Mutating an antibody Fv against a polyphosphate kinase N-terminal domain-containing protein

The target was a bacterial polyphosphate kinase N-terminal domain-containing protein: MDTTSLSLDKIGKSTGSLMESPLINRELSWIEFNSRVLDEALDPSQPLLERLKFLAIFSTNLDEFFMVRVSGLREQLEANPMMLSPDGLTPVSQLKRISERLRQLTELQMRCLIRQVLPGLEEHGVHIIPYGKPQGKAERRAARIFQ

The starting Fv, numbered sequentially along each chain: VH: QVQLVQSGAEVKKPGSSVKVSCKASGGTISSLNISWVRQAPGQGLEWMGWIALVLRDINYAQKFQGRVIITADESSNTAYMELNSLKSEDTAVYYCAKFQLVLHLPTLDLEREAFDIWGQGTMVTVSS VL: DIVLTQTPLSLPVSLGDQASISCRSSQSLLNSNGNNNLHWYLQKPGQSPKLLIYKASNRASGVPDRFSGSGSGTDFTLKISRVEAEDLGVYFCSQDTFYQPSTFGAGTKLELK

Structure prediction before any mutation:
Amino acid sequence: MDTTSLSLDKIGKSTGSLMESPLINRELSWIEFNSRVLDEALDPSQPLLERLKFLAIFSTNLDEFFMVRVSGLREQLEANPMMLSPDGLTPVSQLKRISERLRQLTELQMRCLIRQVLPGLEEHGVHIIPYGKPQGKAERRAARIFQ
Amino acid sequence: QVQLVQSGAEVKKPGSSVKVSCKASGGTISSLNISWVRQAPGQGLEWMGWIALVLRDINYAQKFQGRVIITADESSNTAYMELNSLKSEDTAVYYCAKFQLVLHLPTLDLEREAFDIWGQGTMVTVSS
Amino acid sequence: DIVLTQTPLSLPVSLGDQASISCRSSQSLLNSNGNNNLHWYLQKPGQSPKLLIYKASNRASGVPDRFSGSGSGTDFTLKISRVEAEDLGVYFCSQDTFYQPSTFGAGTKLELK
């Protein structure tokens, strides 16, 4: 969707406001930076292998984000729920915005994978082993995202 | 059932080239993944390279890089291996073999499986 | 390249014997999916190799249950519980790690004493 990248490039140019400090949310900025990885997978002019690689990179980056950053925010929510980020957001507000944006991006990721990349791979002789039992940490985290 | 039928035996002189064919039946070459493996008389198996059209990828063993060309022709349903600048030590039986690519969800790990179907082999003899 | 070391290179047997062939890999073949990318082939005289065991322990279609594979990581074993005449030939282990060249062991010739 929009607009966290706007906060990276355009914050700080308002006139007459004491709140013009260019403070950006690190977690939301990370999400928008990584949406550019997903954009490569969504490009149908890319070869199927490249699209698959970008889908995998996005999933790997998301796993790390959940393990480190989201986990840290959940701990902060329990310890000090009113502590503000430098850009003025509570842990609850950050988690809510993270959840909304990632829902949008993971829906795009899954639609690309299911409707375009997987059918193309099957047509070219790749066997698809669907989700069953998680076998490693990466699979367990991805399963929570994909269902 | 997929079957792989290779071209007949060849006798070649040093310095020349050979092109061995591997025709698929019971499946299309565009959906098959083909490796080339050779075996010198009385010796073990040596992988030469593979072609996987879905990956738009051709991969050569370093030993053969620059001498081997692996291709596929969808219209004739045939894979080819061409070996250039032949030497006497290139005397061997050359096999094509099919492998399956597997994609694991949700991790998106791509994996190669064992060679489940082999061609009958093509003897190439290099002698002066 | 991943080196596979087979032992023994020659295994003389009598029919009915139990036979055991070892394959050791220079690197772990256990992937992140929990599969070992180690396979066993039998090549009878004048024939192409035929797949016996895939992913260390799974019998290919049509392979008798007297053949079993075991091992994980770097050490693998193929066992034949009672050798029959049709089992004679050369056994190869192989690995097919996706981003590496396929490699084979040197082979173990199973032959009559």

All structures and effects described here are a model's predictions, and none was tested by experiment.

Step 1. Mutating VH proline 106 to glutamate was computed to be favorable. The proline had touched target Tyr131, Ala142, Ala143 and Phe146, whereas the glutamate kept only Tyr131. The pose shifted, and the backbone of target Gly125 exchanged its hydrogen bond with VH Gln100 for bonds with VH Asn33 and Leu101. Removing the rigid proline may have let CDR-H3 settle better. The mutation was kept.

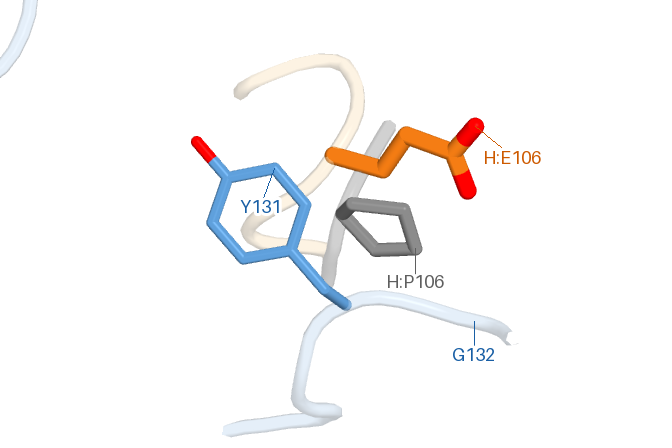
VH proline 106 (gray, old binder overlaid on the new pose) to glutamate (orange), with target Tyr131 and Gly132 (blue). Throughout, dashed lines are the polar contacts of just the one model drawn; the description keeps to bonds found in a majority of the models.

Step 2. With VH serine 30 to tyrosine and leucine 101 to serine, the Fv was less likely to bind, by the model. Tyr30 reached target Glu123, and Ser101 preserved the backbone bonds to target Gly125 and His127 and the contact with Val126. Serine offers less nonpolar surface than leucine, but the contacts revealed no clear cause. Both were dropped.

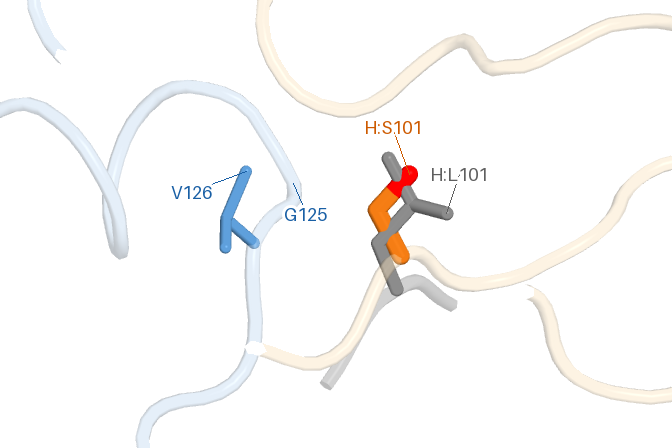
VH leucine 101 to serine, with target Gly125 and Val126.

Step 3. Three VH mutations, glutamine 100 to aspartate, valine 102 to isoleucine and histidine 104 to tryptophan, were together computed to be favorable. Asp100 lay against target Gly125 and hydrogen-bonded to His127, both of which the glutamine had only grazed. Ile102 and Trp104 stayed on target Ile129 with larger side chains, perhaps covering it better, although VH Asn33 lost its bond to Gly125. All three were carried forward.

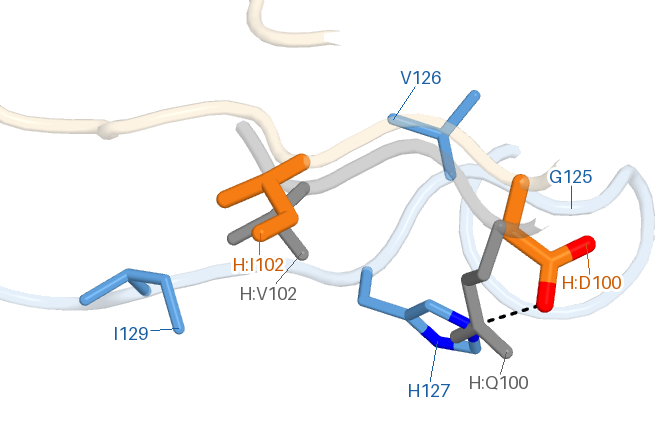
VH glutamine 100 to aspartate and valine 102 to isoleucine, with target Gly125, Val126, His127 and Ile129.

Step 4. Changing VH asparagine 33 to arginine, aspartate 100 to histidine and leucine 103 to glutamine was computed to be strongly unfavorable. The model could no longer place the Fv reliably. Leu103 had rested on target Leu52 and Ile128 while its backbone paired with His127 and Ile129. A polar amide plausibly suited that greasy site poorly, though the other mutations could have contributed. None was kept.

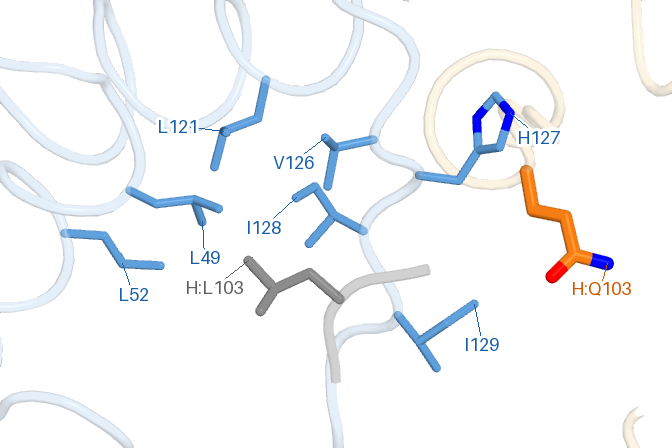
VH leucine 103 to glutamine, overlaid on the earlier pose, with target Leu52, His127, Ile128 and Ile129.

Step 5. VH isoleucine 102 to proline with leucine 103 to tyrosine made binding far less likely, by the model, and left no trustworthy pose. Proline might have distorted the stretch that paired with the target strand at His127 and Ile129, and tyrosine might have crowded target Leu52 and Ile128. The pair was discarded.

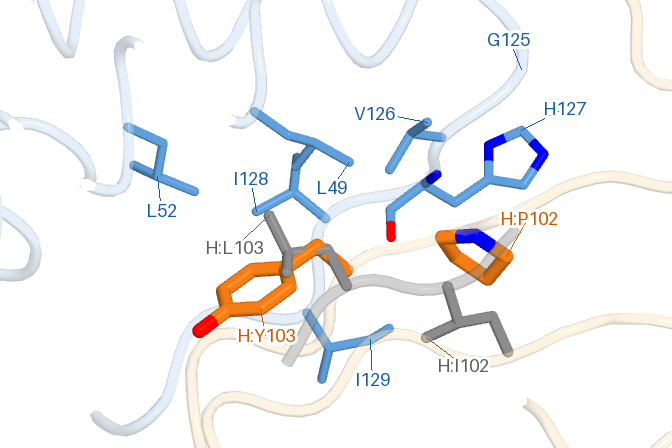
VH leucine 103 to tyrosine and isoleucine 102 to proline, overlaid on the earlier pose, with target Leu52, Ile128 and Ile129.

Step 6. VH serine 30 to glycine, leucine 101 to threonine and leucine 103 to valine were computed to be very unfavorable, and the binding position became uncertain. Threonine and valine both suit strands, but they are shorter than leucine and may have fallen short of target Val126, Leu52 and Ile128. The best design so far stood.

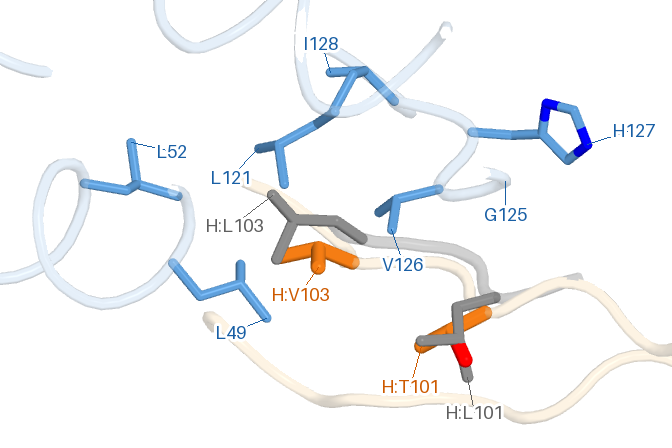
VH leucine 103 to valine and leucine 101 to threonine, overlaid on the earlier pose, with target Leu52, Val126 and Ile128.

Step 7. An Fv carrying VH aspartate 100 to asparagine, leucine 103 to alanine and glutamate 106 to methionine was much less likely to bind, by the model. It had no dependable pose and was set aside. Alanine would leave most of the leucine's space empty. Loss of Leu103 was common to steps 4 through 7, suggesting that its size and shape mattered, although it was never mutated alone.

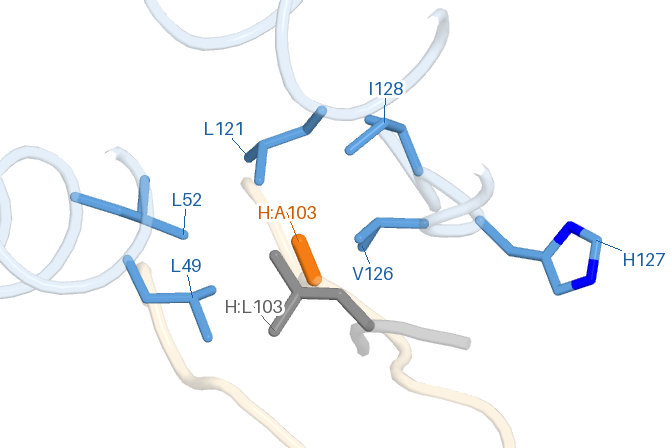
VH leucine 103 to alanine, with target Leu49, Leu52 and Ile128.

Step 8. VH serine 31 to asparagine was computed to be about neutral. Serine had simply touched target His124, while asparagine hydrogen-bonded to it and also reached Glu123. Such a bond may do little more than replace one to water. Serine stayed.

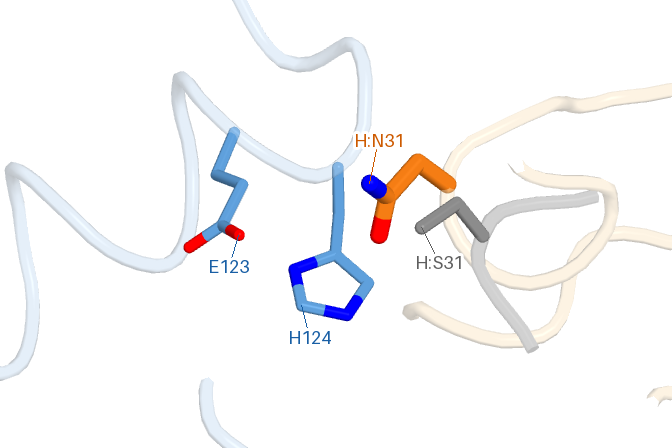
VH serine 31 to asparagine, with target Glu123 and His124.

Step 9. Mutating VH serine 30 to threonine and serine 31 to lysine made binding more likely, by the model. Lys31 kept the contact with target His124 and formed a salt bridge with Glu123, a charge pairing unavailable to serine or asparagine. Thr30 only brushed His124, and VH Leu55 loosened from target Leu49. The salt bridge was a plausible cause, but was not isolated. Both mutations joined the best design so far.

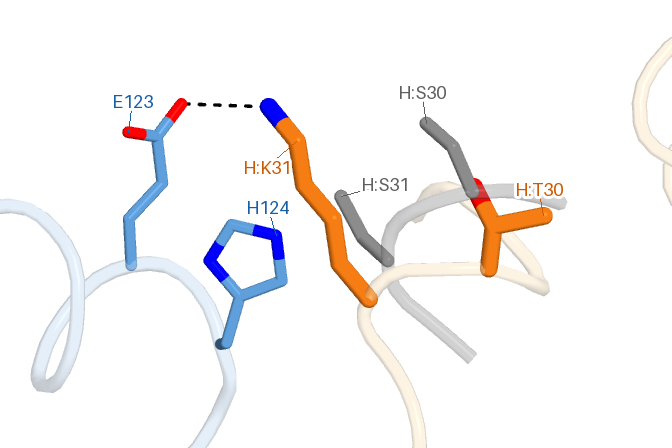
VH serine 31 to lysine and serine 30 to threonine, with target Glu123 and His124.

Step 10. VH threonine 30 to serine, paired with VL glutamine 100 to serine, was computed to be unfavorable. VH position 30 still just brushed target His124, and the VL position had no stable target contact before or after. The contacts did not explain the decline, and neither mutation was kept.

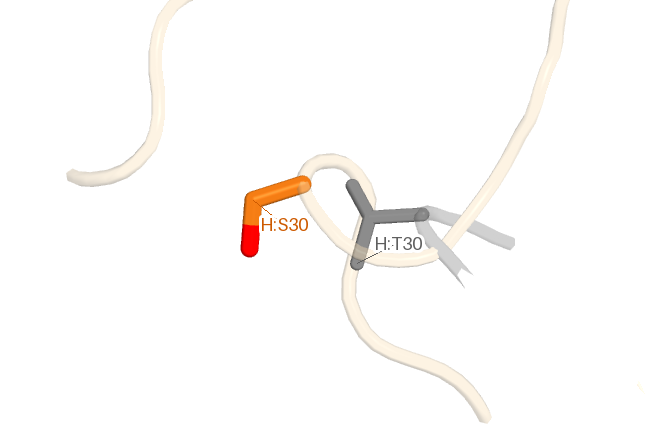
VH threonine 30 to serine, with no target residue near enough to draw.

Step 11. After VH leucine 55 to arginine and leucine 108 to histidine, the Fv was far less likely to bind, by the model. Arg55 and VH Leu110 came against target Leu49, while position 108 moved from target Leu52 to Ala56. Placing charged or polar groups on these nonpolar helix residues probably cost more than the new contacts returned. Both leucines were retained.

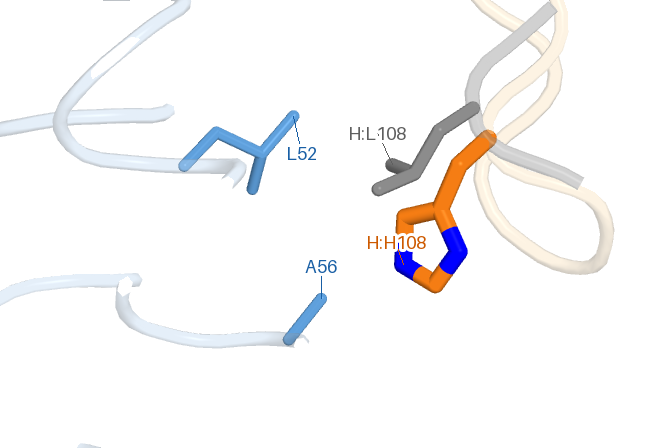
VH leucine 108 to histidine, with target Leu52 and Ala56.

Step 12. VH aspartate 100 to asparagine, alone, left the computed likelihood of binding essentially unchanged. Asparagine still touched target His127 but lost the hydrogen bond and the Gly125 contact. Those interactions therefore seemed dispensable, and this mutation was an unlikely cause of the result in step 7. Aspartate remained.

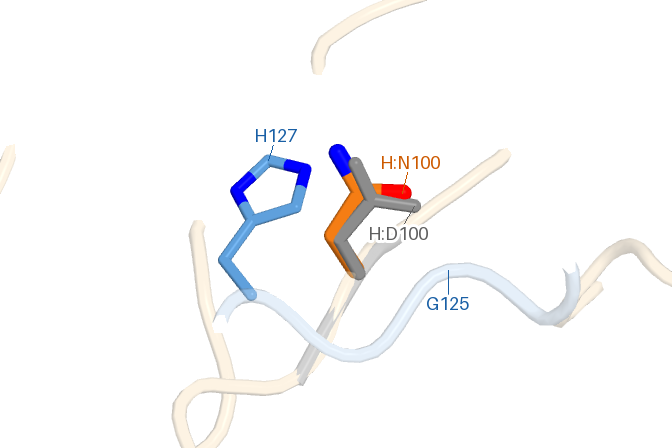
VH aspartate 100 to asparagine, the old binder overlaid on the new pose, with target Gly125 and His127.

Step 13. VH leucine 53 to proline, VH arginine 56 to glutamate and VL serine 32 to asparagine were computed to be favorable as a set. Glu56 lay on target Pro47, as arginine had, and the other two positions made no lasting target contact. Elsewhere, VH Glu106 gained a hydrogen bond to the backbone of target Gly132. The benefit may have been indirect, through loop shape or overall charge. All three were adopted.

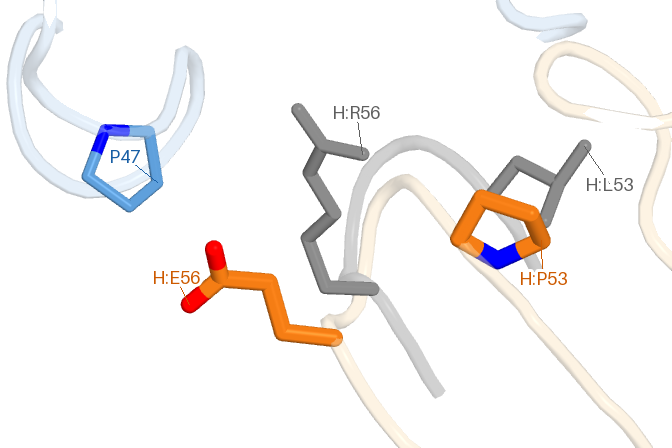
VH arginine 56 to glutamate and leucine 53 to proline, with target Pro47.

Step 14. Combining VH leucine 55 to aspartate with leucine 105 to phenylalanine was computed to be highly unfavorable. Asp55 put a charge against target Leu49. Phe105 reached target Leu113 and Ile114 but left Ile128, and the pose shifted. Despite some new contacts, VH Lys31 lost its salt bridge and VH Glu56 left target Pro47. The bulkier ring may have levered the Fv out of position. Neither was kept.

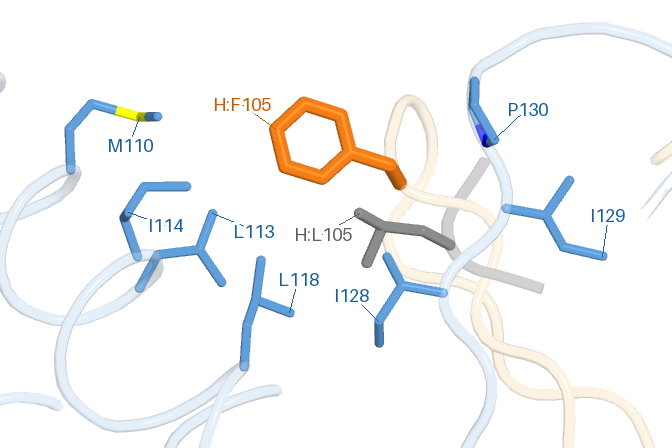
VH leucine 105 to phenylalanine, with target Leu113, Ile114, Leu118, Ile128 and Pro130.

Step 15. VH leucine 55 to isoleucine, leucine 101 to asparagine and threonine 107 to aspartate made binding less likely, by the model. Ile55 remained at the fringe of target Leu49, and Asp107 grazed target Lys133, which gained a hydrogen bond from VL Asn33. Asn101 kept its backbone bonds but lost target Val126. As in step 2, a polar residue at 101 may have given up useful hydrophobic contact. The set was dropped.

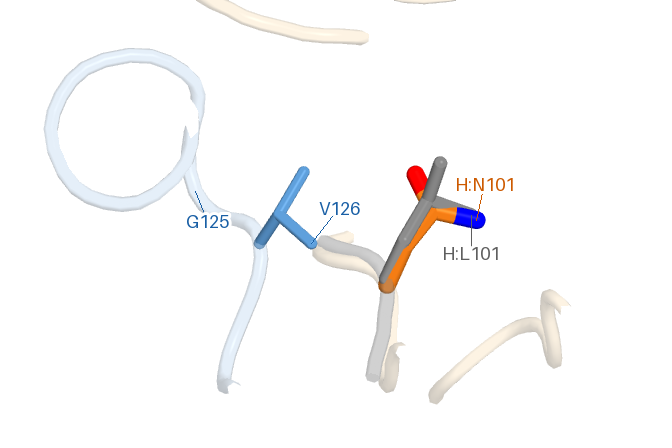
VH leucine 101 to asparagine, with target Gly125 and Val126.

Step 16. The VH mutations threonine 30 to serine, aspartate 100 to asparagine and leucine 108 to proline were computed to be unfavorable. Asn100 again lacked the bond to target His127, which had mattered little in step 12. Pro108 lost target Leu52, a likelier cause, although Ser30 had also featured in the decline at step 10. The best design so far was unchanged.

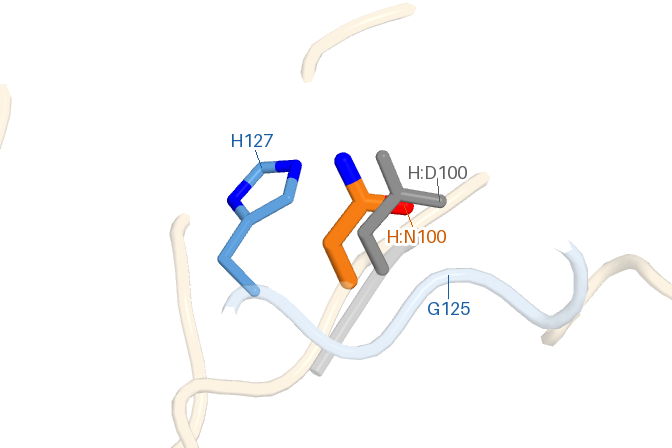
VH aspartate 100 to asparagine, with target Gly125 and His127.

Step 17. Returning VH lysine 31 to serine, isoleucine 102 to valine and glutamate 106 to proline made the Fv much less likely to bind, by the model. The salt bridge to target Glu123 and the bond to Gly132 vanished, and VH Leu105 lost target Leu118, while Val102 still met Ile129. Pro106 recovered none of its original contacts. This fit the gains of steps 1 and 9, and the reversions were discarded.

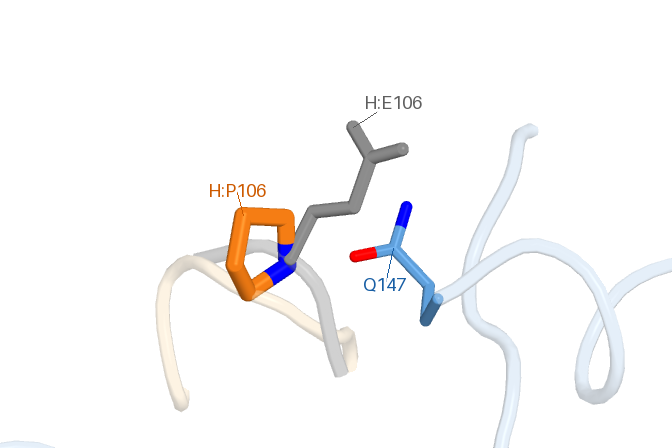
VH glutamate 106 to proline, the old binder overlaid on the new pose, with target Gln147.

The best design overall came from step 13 and was far more likely to bind than the starting Fv, by the model, with a confidently predicted interface: VH: QVQLVQSGAEVKKPGSSVKVSCKASGGTITKLNISWVRQAPGQGLEWMGWIAPVLEDINYAQKFQGRVIITADESSNTAYMELNSLKSEDTAVYYCAKFDLILWLETLDLEREAFDIWGQGTMVTVSS VL: DIVLTQTPLSLPVSLGDQASISCRSSQSLLNNNGNNNLHWYLQKPGQSPKLLIYKASNRASGVPDRFSGSGSGTDFTLKISRVEAEDLGVYFCSQDTFYQPSTFGAGTKLELK

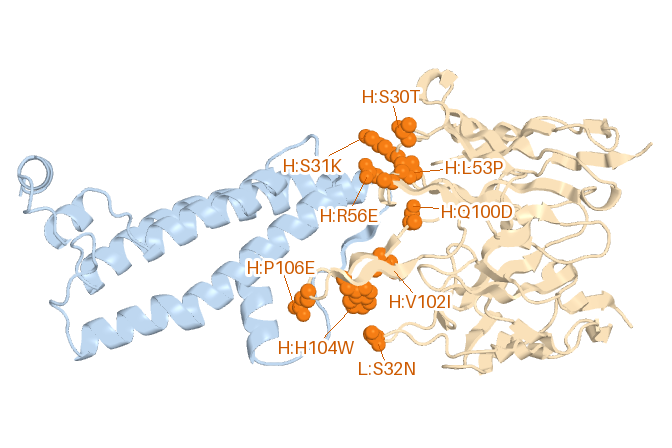
The final complex, with the target pale blue, the Fv pale orange and side chains that differ from the start as orange spheres.

For this target, the predictions favored a CDR-H3 that paired backbone to backbone with target Gly125, His127 and Ile129 and laid leucines on the adjoining nonpolar surface. VH Leu101 covered target Val126, Leu103 met Leu52 and Ile128, Leu105 met Leu118, Ile128 and Pro130, and Leu108 rested on Leu52. VH Ile102 and Trp104 covered target Ile129, while VH Val54 touched target Leu49, His124 and Val126. Around this core, the favored design had VH Lys31 facing target Glu123, Thr30 beside it, and Glu106 bonded to the target's Gly132 backbone. VH position 100 accepted aspartate or asparagine.

The predictions argued against replacing VH Leu103, placing polar residues at VH 101 or 108, putting a charge at VH 55 beside target Leu49, enlarging VH 105, and using proline at VH 102, 106 or 108. Of these warnings, only the one about proline 106 rested on a single-mutation comparison.